# Editing a nanobody against a YCII-related domain-containing protein

The target, a YCII-related domain-containing protein from Actinomycetes: MATFAVTYTYSDATTAGRDEHRPRHVEFLKSVFEEGLLVKSGPFGPEEAPGALLIIKGENKVEVETLMNRDPFHQNNLIDQREIRQWNIFFGADQN

The starting nanobody binder, numbered sequentially like the target: EVQLVESGGGLVQAGGSLRLSCVASGISSNSIIMAWYRQPPGNERDWVATIFNHKPTLADSVKGRFTVSRDNAKNTLYLQMNSLEPEDTATYYCWDILNVIWGQGTLVTVSS

The predicted pose of the binder on its target:
Amino acid sequence: MATFAVTYTYSDATTAGRDEHRPRHVEFLKSVFEEGLLVKSGPFGPEEAPGALLIIKGENKVEVETLMNRDPFHQNNLIDQREIRQWNIFFGADQN
Amino acid sequence: EVQLVESGGGLVQAGGSLRLSCVASGISSNSIIMAWYRQPPGNERDWVATIFNHKPTLADSVKGRFTVSRDNAKNTLYLQMNSLEPEDTATYYCWDILNVIWGQGTLVTVSS
Repeated sequence: MATFAVTYTYSDATTAGRDEHRPRHVEFLKSVFEEGLLVKSGPFGPEEAPGALLIIKGENKVEVETLMNRDPFHQNNLIDQREIRQWNIFFGADQN
Repeated sequence: EVQLVESGGGLVQAGGSLRLSCVASGISSNSIIMAWYRQPPGNERDWVATIFNHKPTLADSVKGRFTVSRDNAKNTLYLQMNSLEPEDTATYYCWDILNVIWGQGTLVTVSS
């Protein structure tokens, strides 16, 4: 199972829509976390360009894409750009 | 476990003001995003306002009339509602990004 860095870029035009759908978005992320597939996530700070980082486990990029397509933000066209890239942990690997 | 308790609702005449409070308790006292939603009688829940750390965003229907703020020392989110209209009648719910459970809400009734 590999680790993927998923980044969202938001536009200001979707701020209201994201706030409207945010509880459903968080419910989705909570379900992925409870399945053991979401490692960490959070929005970038308010001084940064609007966006988020999500660290997701999956067998391959297609599996992660399929999973993340269930995000209400994606389903409601609230994400300007989504990038999914395999991420190799050099420091901070949680293995013993 | 996080608990959210809303208060400050009541009956108010049109043009009046109310201040709602939401007290967060438990381990999520440091949430970066908190928000207010409202459910008018017989209708779906609508978004009212969000605060991202200290940056507020408000729904168009309440811009210029409502203000959202937070006091991190008290783990409290506020909604200052001015120039209230009958259309603002709803049960108001607080929401925290780390909490997927809604509170019981506080009822606001605006009479003409």

All structures here, and every gain, loss or unchanged outcome, are computational estimates rather than measurements.

## Step 1

What does the binder's CDR3 edit Trp95Tyr do to the interaction?

Prediction: It loosens it greatly. Trp95 lies against the target's helical residues Arg22, Pro23 and Val26, whereas the tyrosine variant has no reliable pose. The smaller ring probably cannot cover this patch. The starting design remains the template, the best design so far.

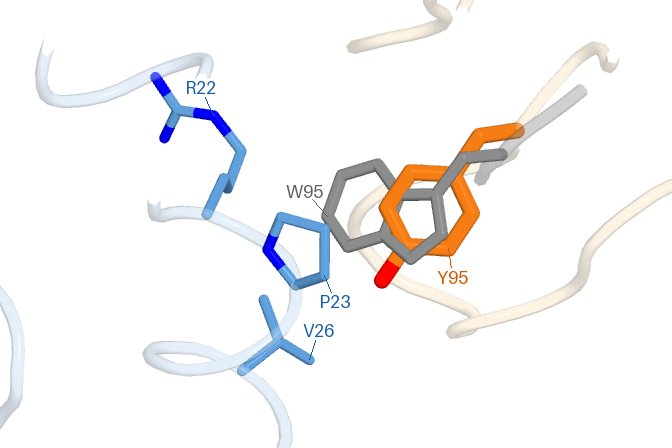
Trp95Tyr beside target Arg22, Pro23 and Val26, with the old side chain gray, the new one orange and target residues blue. Dashes in these pictures mark polar contacts in a single prediction; a bond that most other predictions lack is treated as absent in the text.

## Step 2

Does the Val100His variant bind more tightly than the template?

Prediction: No, binding is much weaker. Val100, in CDR3, makes a nonpolar contact with target Val26. Histidine yields no dependable pose, perhaps because its larger, polar ring crowds that spot.

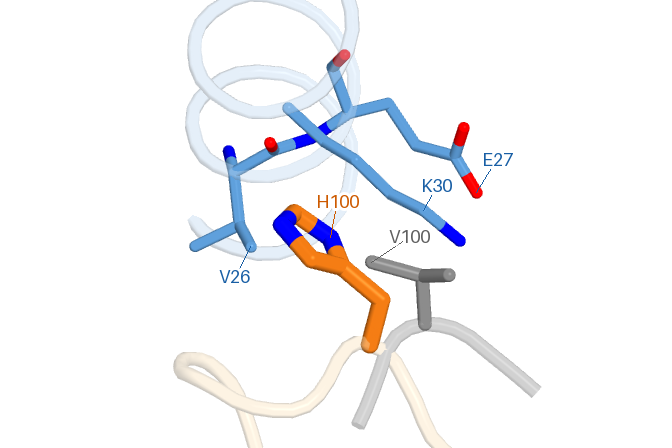
Val100His, overlaid on the earlier pose, near target Val26, Glu27 and Lys30.

## Step 3

In which direction does Trp95Glu push binding?

Prediction: Sharply downward. Glutamate could in principle pair with target Arg22, but no convincing complex emerges. Charge seems a poor substitute for a broad ring against Pro23 and Val26.

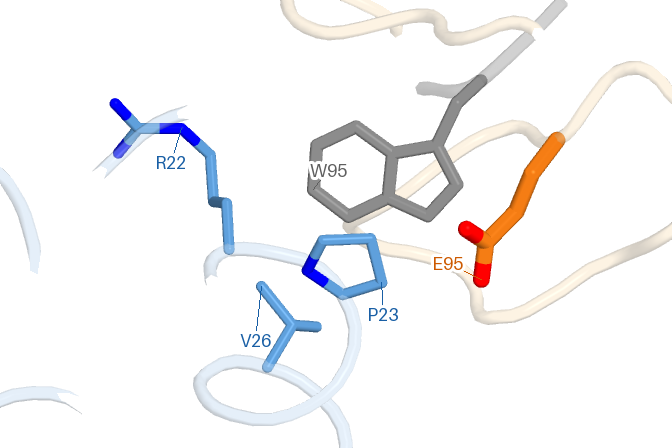
Trp95Glu beside target Arg22, Pro23 and Val26.

## Step 4

True or false: Val100Ala changes binding very little.

Prediction: False; binding improves. Valine presses on target Val26, while alanine only grazes Val26 and Lys30. Together with the histidine result, this suggests that space here is limited. Ala100 joins the template.

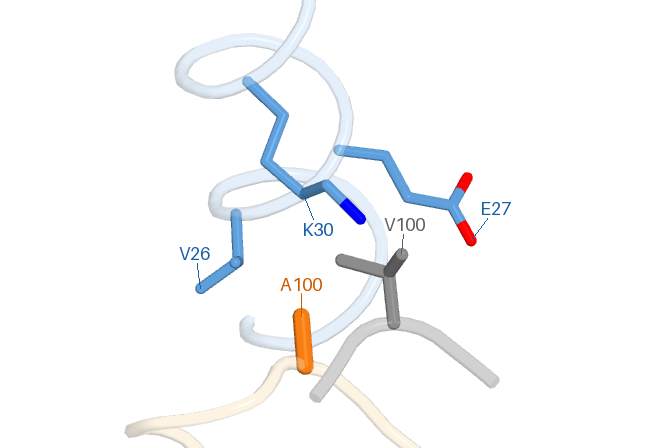
Val100Ala near target Val26, Glu27 and Lys30.

## Step 5

What does Phe52Tyr, in CDR2, do to the interaction?

Prediction: It loosens it. Phenylalanine rests on target Pro43, Gly45 and Pro46. Tyrosine keeps only Pro46 of these, adding a hydrogen bond to the target's Phe44 backbone.

Elsewhere, binder Ile32 loses Pro43 and Ile33 loses Arg22, while Leu98 gains Pro43 and Ile97 trades Val26 for Arg22. On this template, the new bond apparently does not offset the altered packing.

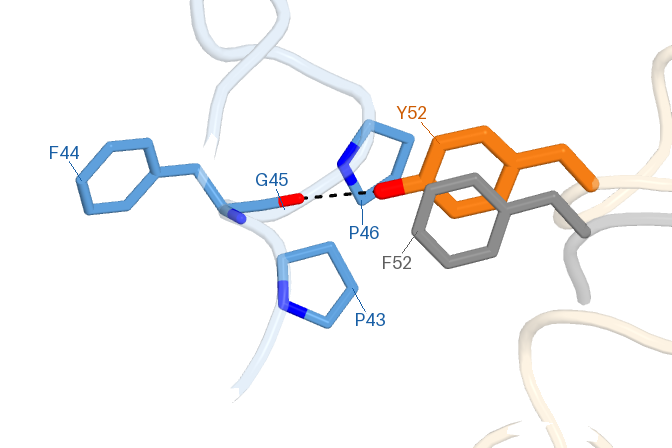
Phe52Tyr beside target Pro43, Phe44, Gly45 and Pro46.

## Step 6

Does the Thr50Tyr variant bind more tightly than the template?

Prediction: No, it binds far more weakly. Thr50, in CDR2, both touches and hydrogen-bonds to target Asp19. Tyrosine gives no credible pose; its hydroxyl sits on a long, bulky side chain that probably does not fit.

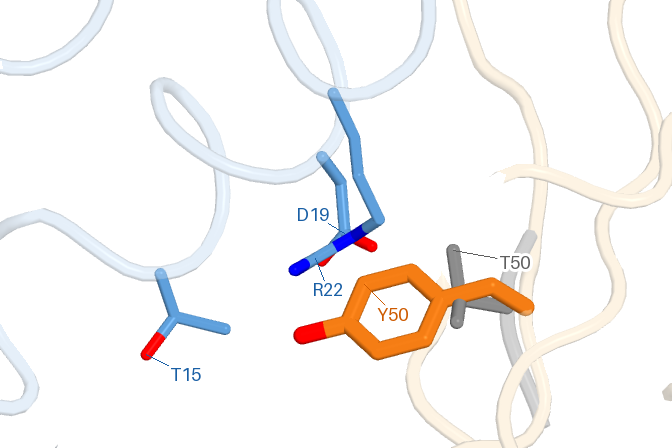
Thr50Tyr, overlaid on the earlier pose, near target Thr15, Asp19 and Arg22.

## Step 7

In which direction does Asn53Gly push binding?

Prediction: Nowhere; it stays about level. Either residue at this CDR2 position merely brushes target Pro46, so asparagine seems to contribute little. Binder Ile32 shifts from Pro43 to Pro46, Ile97 shifts from Val26 to Arg22, and Ile33 loses Arg22. The template keeps Asn53.

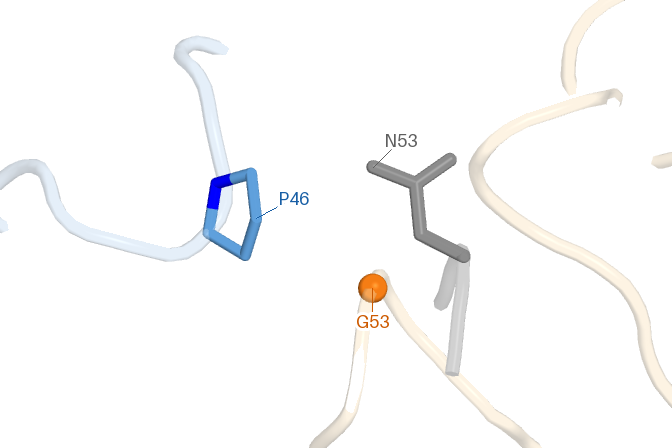
Asn53Gly beside target Pro46.

## Step 8

True or false: Thr50Arg changes binding very little.

Prediction: False; binding deteriorates badly. Arginine might be expected to replace threonine's hydrogen bond with a salt bridge to target Asp19, yet no reliable pose is found. As with tyrosine, size is the likely obstacle.

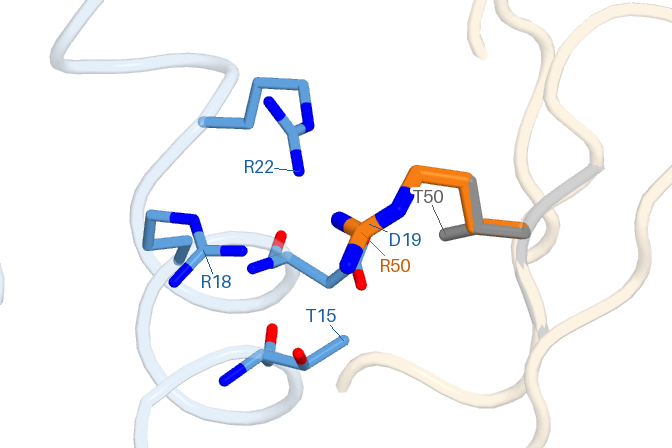
Thr50Arg, overlaid on the earlier pose, near target Thr15, Arg18, Asp19 and Arg22.

## Step 9

What does Ile33Pro, in CDR1, do to the interaction?

Prediction: It loosens it severely. Isoleucine leans on target Arg22; proline makes no lasting contact, and neighboring binder Ile32 loses Pro43. Proline restricts the backbone and lacks an amide hydrogen, so it may distort CDR1.

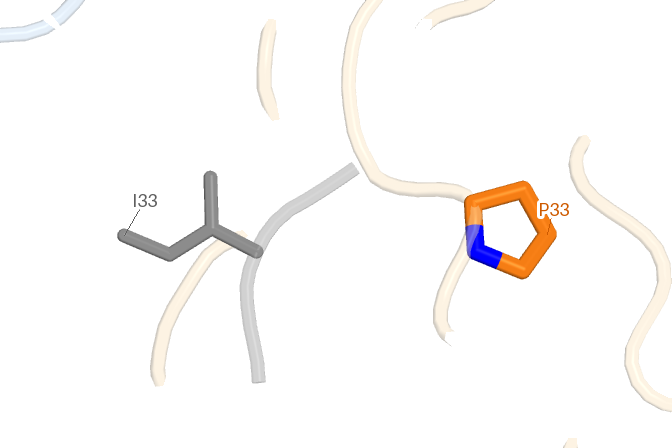
Ile33Pro, with the old binder overlaid on the new pose and no target residue near enough to draw.

## Step 10

Does the Lys55Tyr variant bind more tightly than the template?

Prediction: No, binding is essentially unchanged. Lys55, in CDR2, has no persistent target contact. Tyrosine reaches target Pro46 and Glu47 and hydrogen-bonds to the latter, so the contacts do not explain the lack of gain. Lys55 stays.

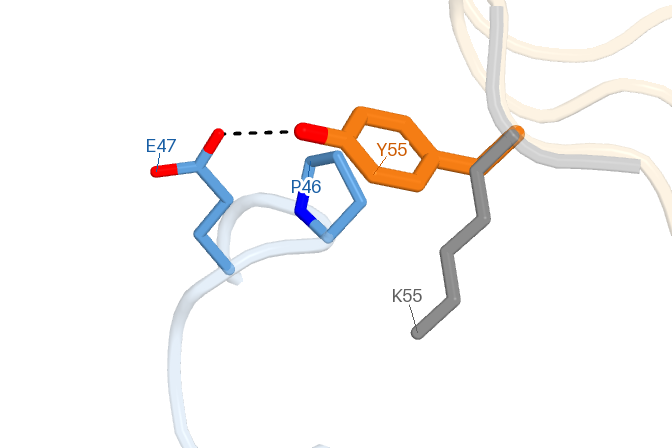
Lys55Tyr beside target Pro46 and Glu47.

## Step 11

In which direction does Ile33Asp push binding?

Prediction: Downward. Aspartate gives up isoleucine's contact with target Arg22 and forms no steady salt bridge in return. Binder Thr50 loses its hydrogen bond to Asp19, Ile32 loses Pro43, and Ile97 loses Val26.

Binder Phe52 gains Arg22, His54 gains Pro46, and Asn53 bonds to the Phe44 backbone, but these evidently fall short. A charge here may unsettle the surrounding packing.

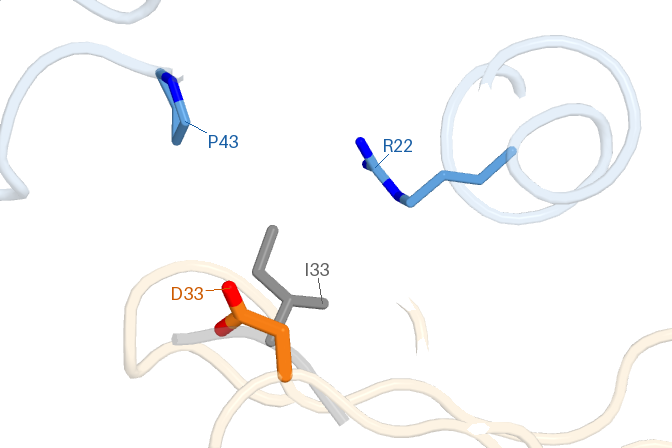
Ile33Asp near target Arg22 and Pro43.

## Step 12

True or false: Ile33Leu changes binding very little.

Prediction: False; binding improves. Leucine also loses the contact with target Arg22, so its benefit is probably indirect. Binder Ile97 moves from Val26 onto Arg22, Ile32 moves from Pro43 to Pro46, and Leu98 takes up Pro43.

Similar shifts accompany steps 5 and 7 without a gain, so they cannot be the whole explanation. Unlike proline or aspartate, leucine may preserve local hydrophobic packing without constraining the backbone. Leu33 joins the template.

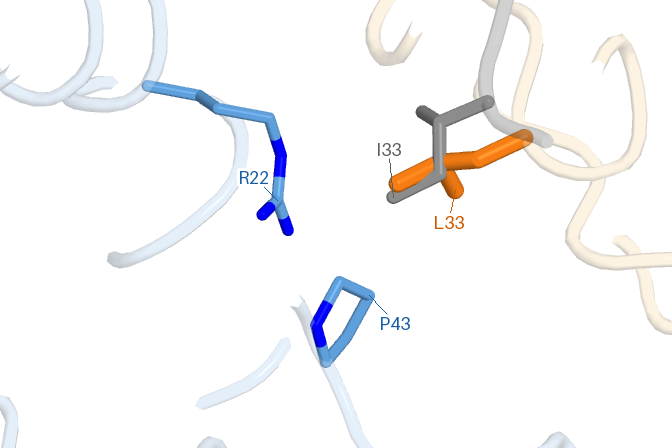
Ile33Leu near target Arg22 and Pro43.

## Step 13

What does Trp95Asp do to the interaction?

Prediction: It loosens it drastically, leaving no trustworthy pose. Short, charged aspartate presumably cannot span target Arg22, Pro23 and Val26 as tryptophan does, consistent with the tyrosine and glutamate results.

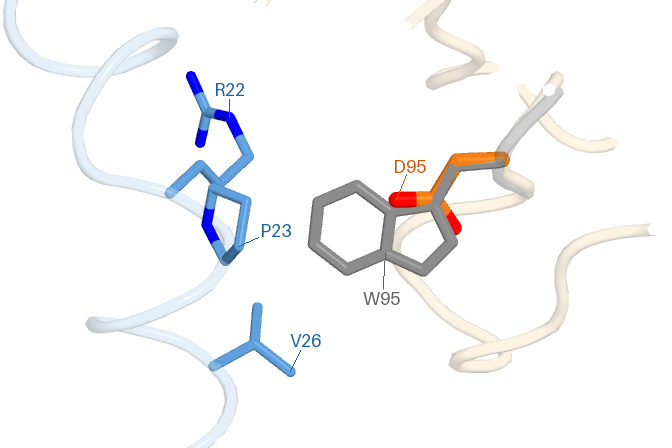
Trp95Asp, overlaid on the earlier pose, beside target Arg22, Pro23 and Val26.

## Step 14

Does the variant carrying Ser31Leu in CDR1 and Asn99Arg in CDR3 bind more tightly than the template?

Prediction: No, binding is much weaker. Neither position touches the target consistently, before or after, though binder Ile32 loses target Pro46. The contacts hardly explain so large a drop, and neither edit can be singled out.

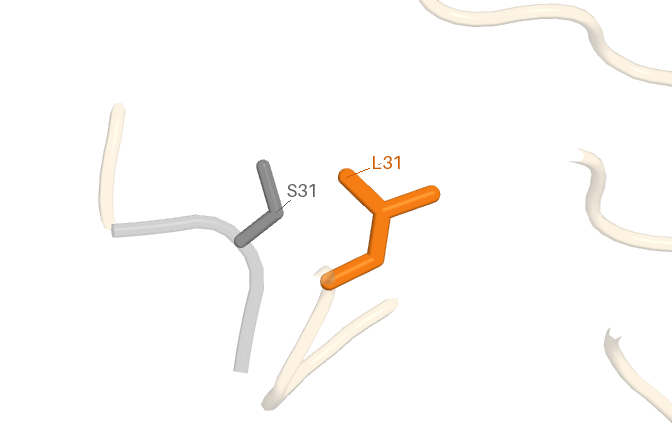
Ser31Leu, with no target residue near enough to draw.

## Step 15

In which direction do Phe52Tyr and Asn53Gly together push binding?

Prediction: Upward. On this template, Phe52 contacts target Gly45 and Pro46. Tyrosine keeps both, adds Pro43 and hydrogen-bonds to the Phe44 backbone. Binder position 53 goes from resting on Pro46 to skimming it.

Glycine may give tyrosine room to settle. However, the separate edits were tested before Leu33 arrived, so its influence cannot be excluded and neither edit earns sole credit. Both join the template.

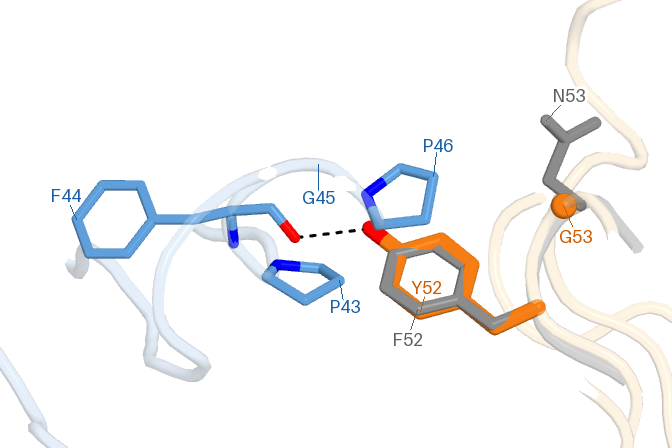
Phe52Tyr and Asn53Gly beside target Pro43, Phe44, Gly45 and Pro46.

## Step 16

True or false: Gly53Lys changes binding very little.

Prediction: False; binding deteriorates. Lysine makes fuller contact with target Pro46 than glycine does, but may cost the flexibility or space that neighboring binder Tyr52 needs. Gly53 stays.

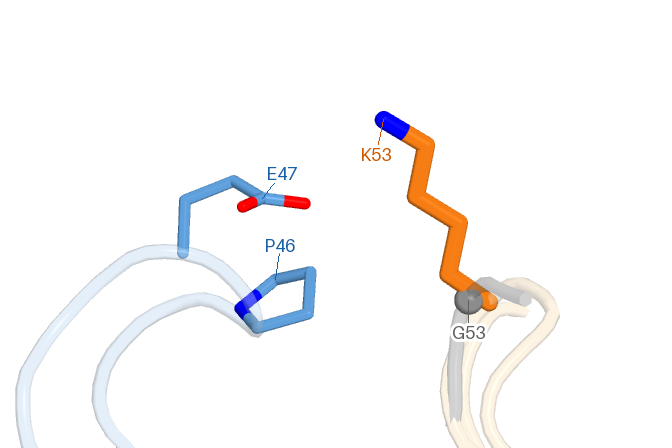
Gly53Lys near target Pro46 and Glu47.

## What the target wants from a binder

The best design, from step 15, carries Ile33Leu, Phe52Tyr, Asn53Gly and Val100Ala, and is predicted to bind far better than the start.

Its sequence: EVQLVESGGGLVQAGGSLRLSCVASGISSNSILMAWYRQPPGNERDWVATIYGHKPTLADSVKGRFTVSRDNAKNTLYLQMNSLEPEDTATYYCWDILNAIWGQGTLVTVSS

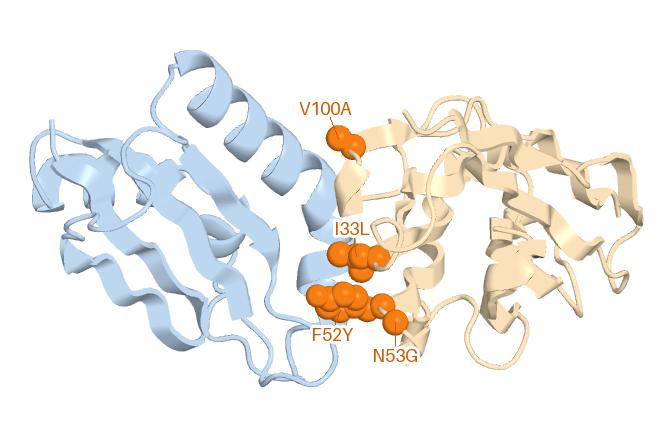
The final complex, with the target pale blue, the binder pale orange and side chains that differ from the start as orange spheres.

Against the target's helical surface, the predictions favor a broad tryptophan at binder position 95, covering Arg22, Pro23 and Val26, and a compact, hydrogen-bonding threonine at 50, facing Asp19. The framework contributes aromatics, none tested by editing: Tyr37 bonds to the Asp19 backbone and joins Trp102 on Pro23, while Trp47 covers Ala16, Asp19 and Glu20. Binder Ile97 and Thr57, also untested, touch Arg22 and Thr15 respectively.

Against the target's Pro43 to Pro46 stretch, they favor binder Tyr52 paired with Gly53, providing ring packing and a backbone hydrogen bond, with nonpolar Ile32 and Leu98 on the two prolines. They also favor hydrophobic leucine at binder position 33 and small alanine at 100, though neither presses on the target.

The predictions argue against smaller or acidic replacements for Trp95, bulky residues at 50, histidine at 100, proline or aspartate at 33, lysine at 53, and Ser31Leu combined with Asn99Arg. Extra contacts alone, as at positions 53 and 55, do not ensure a predicted gain.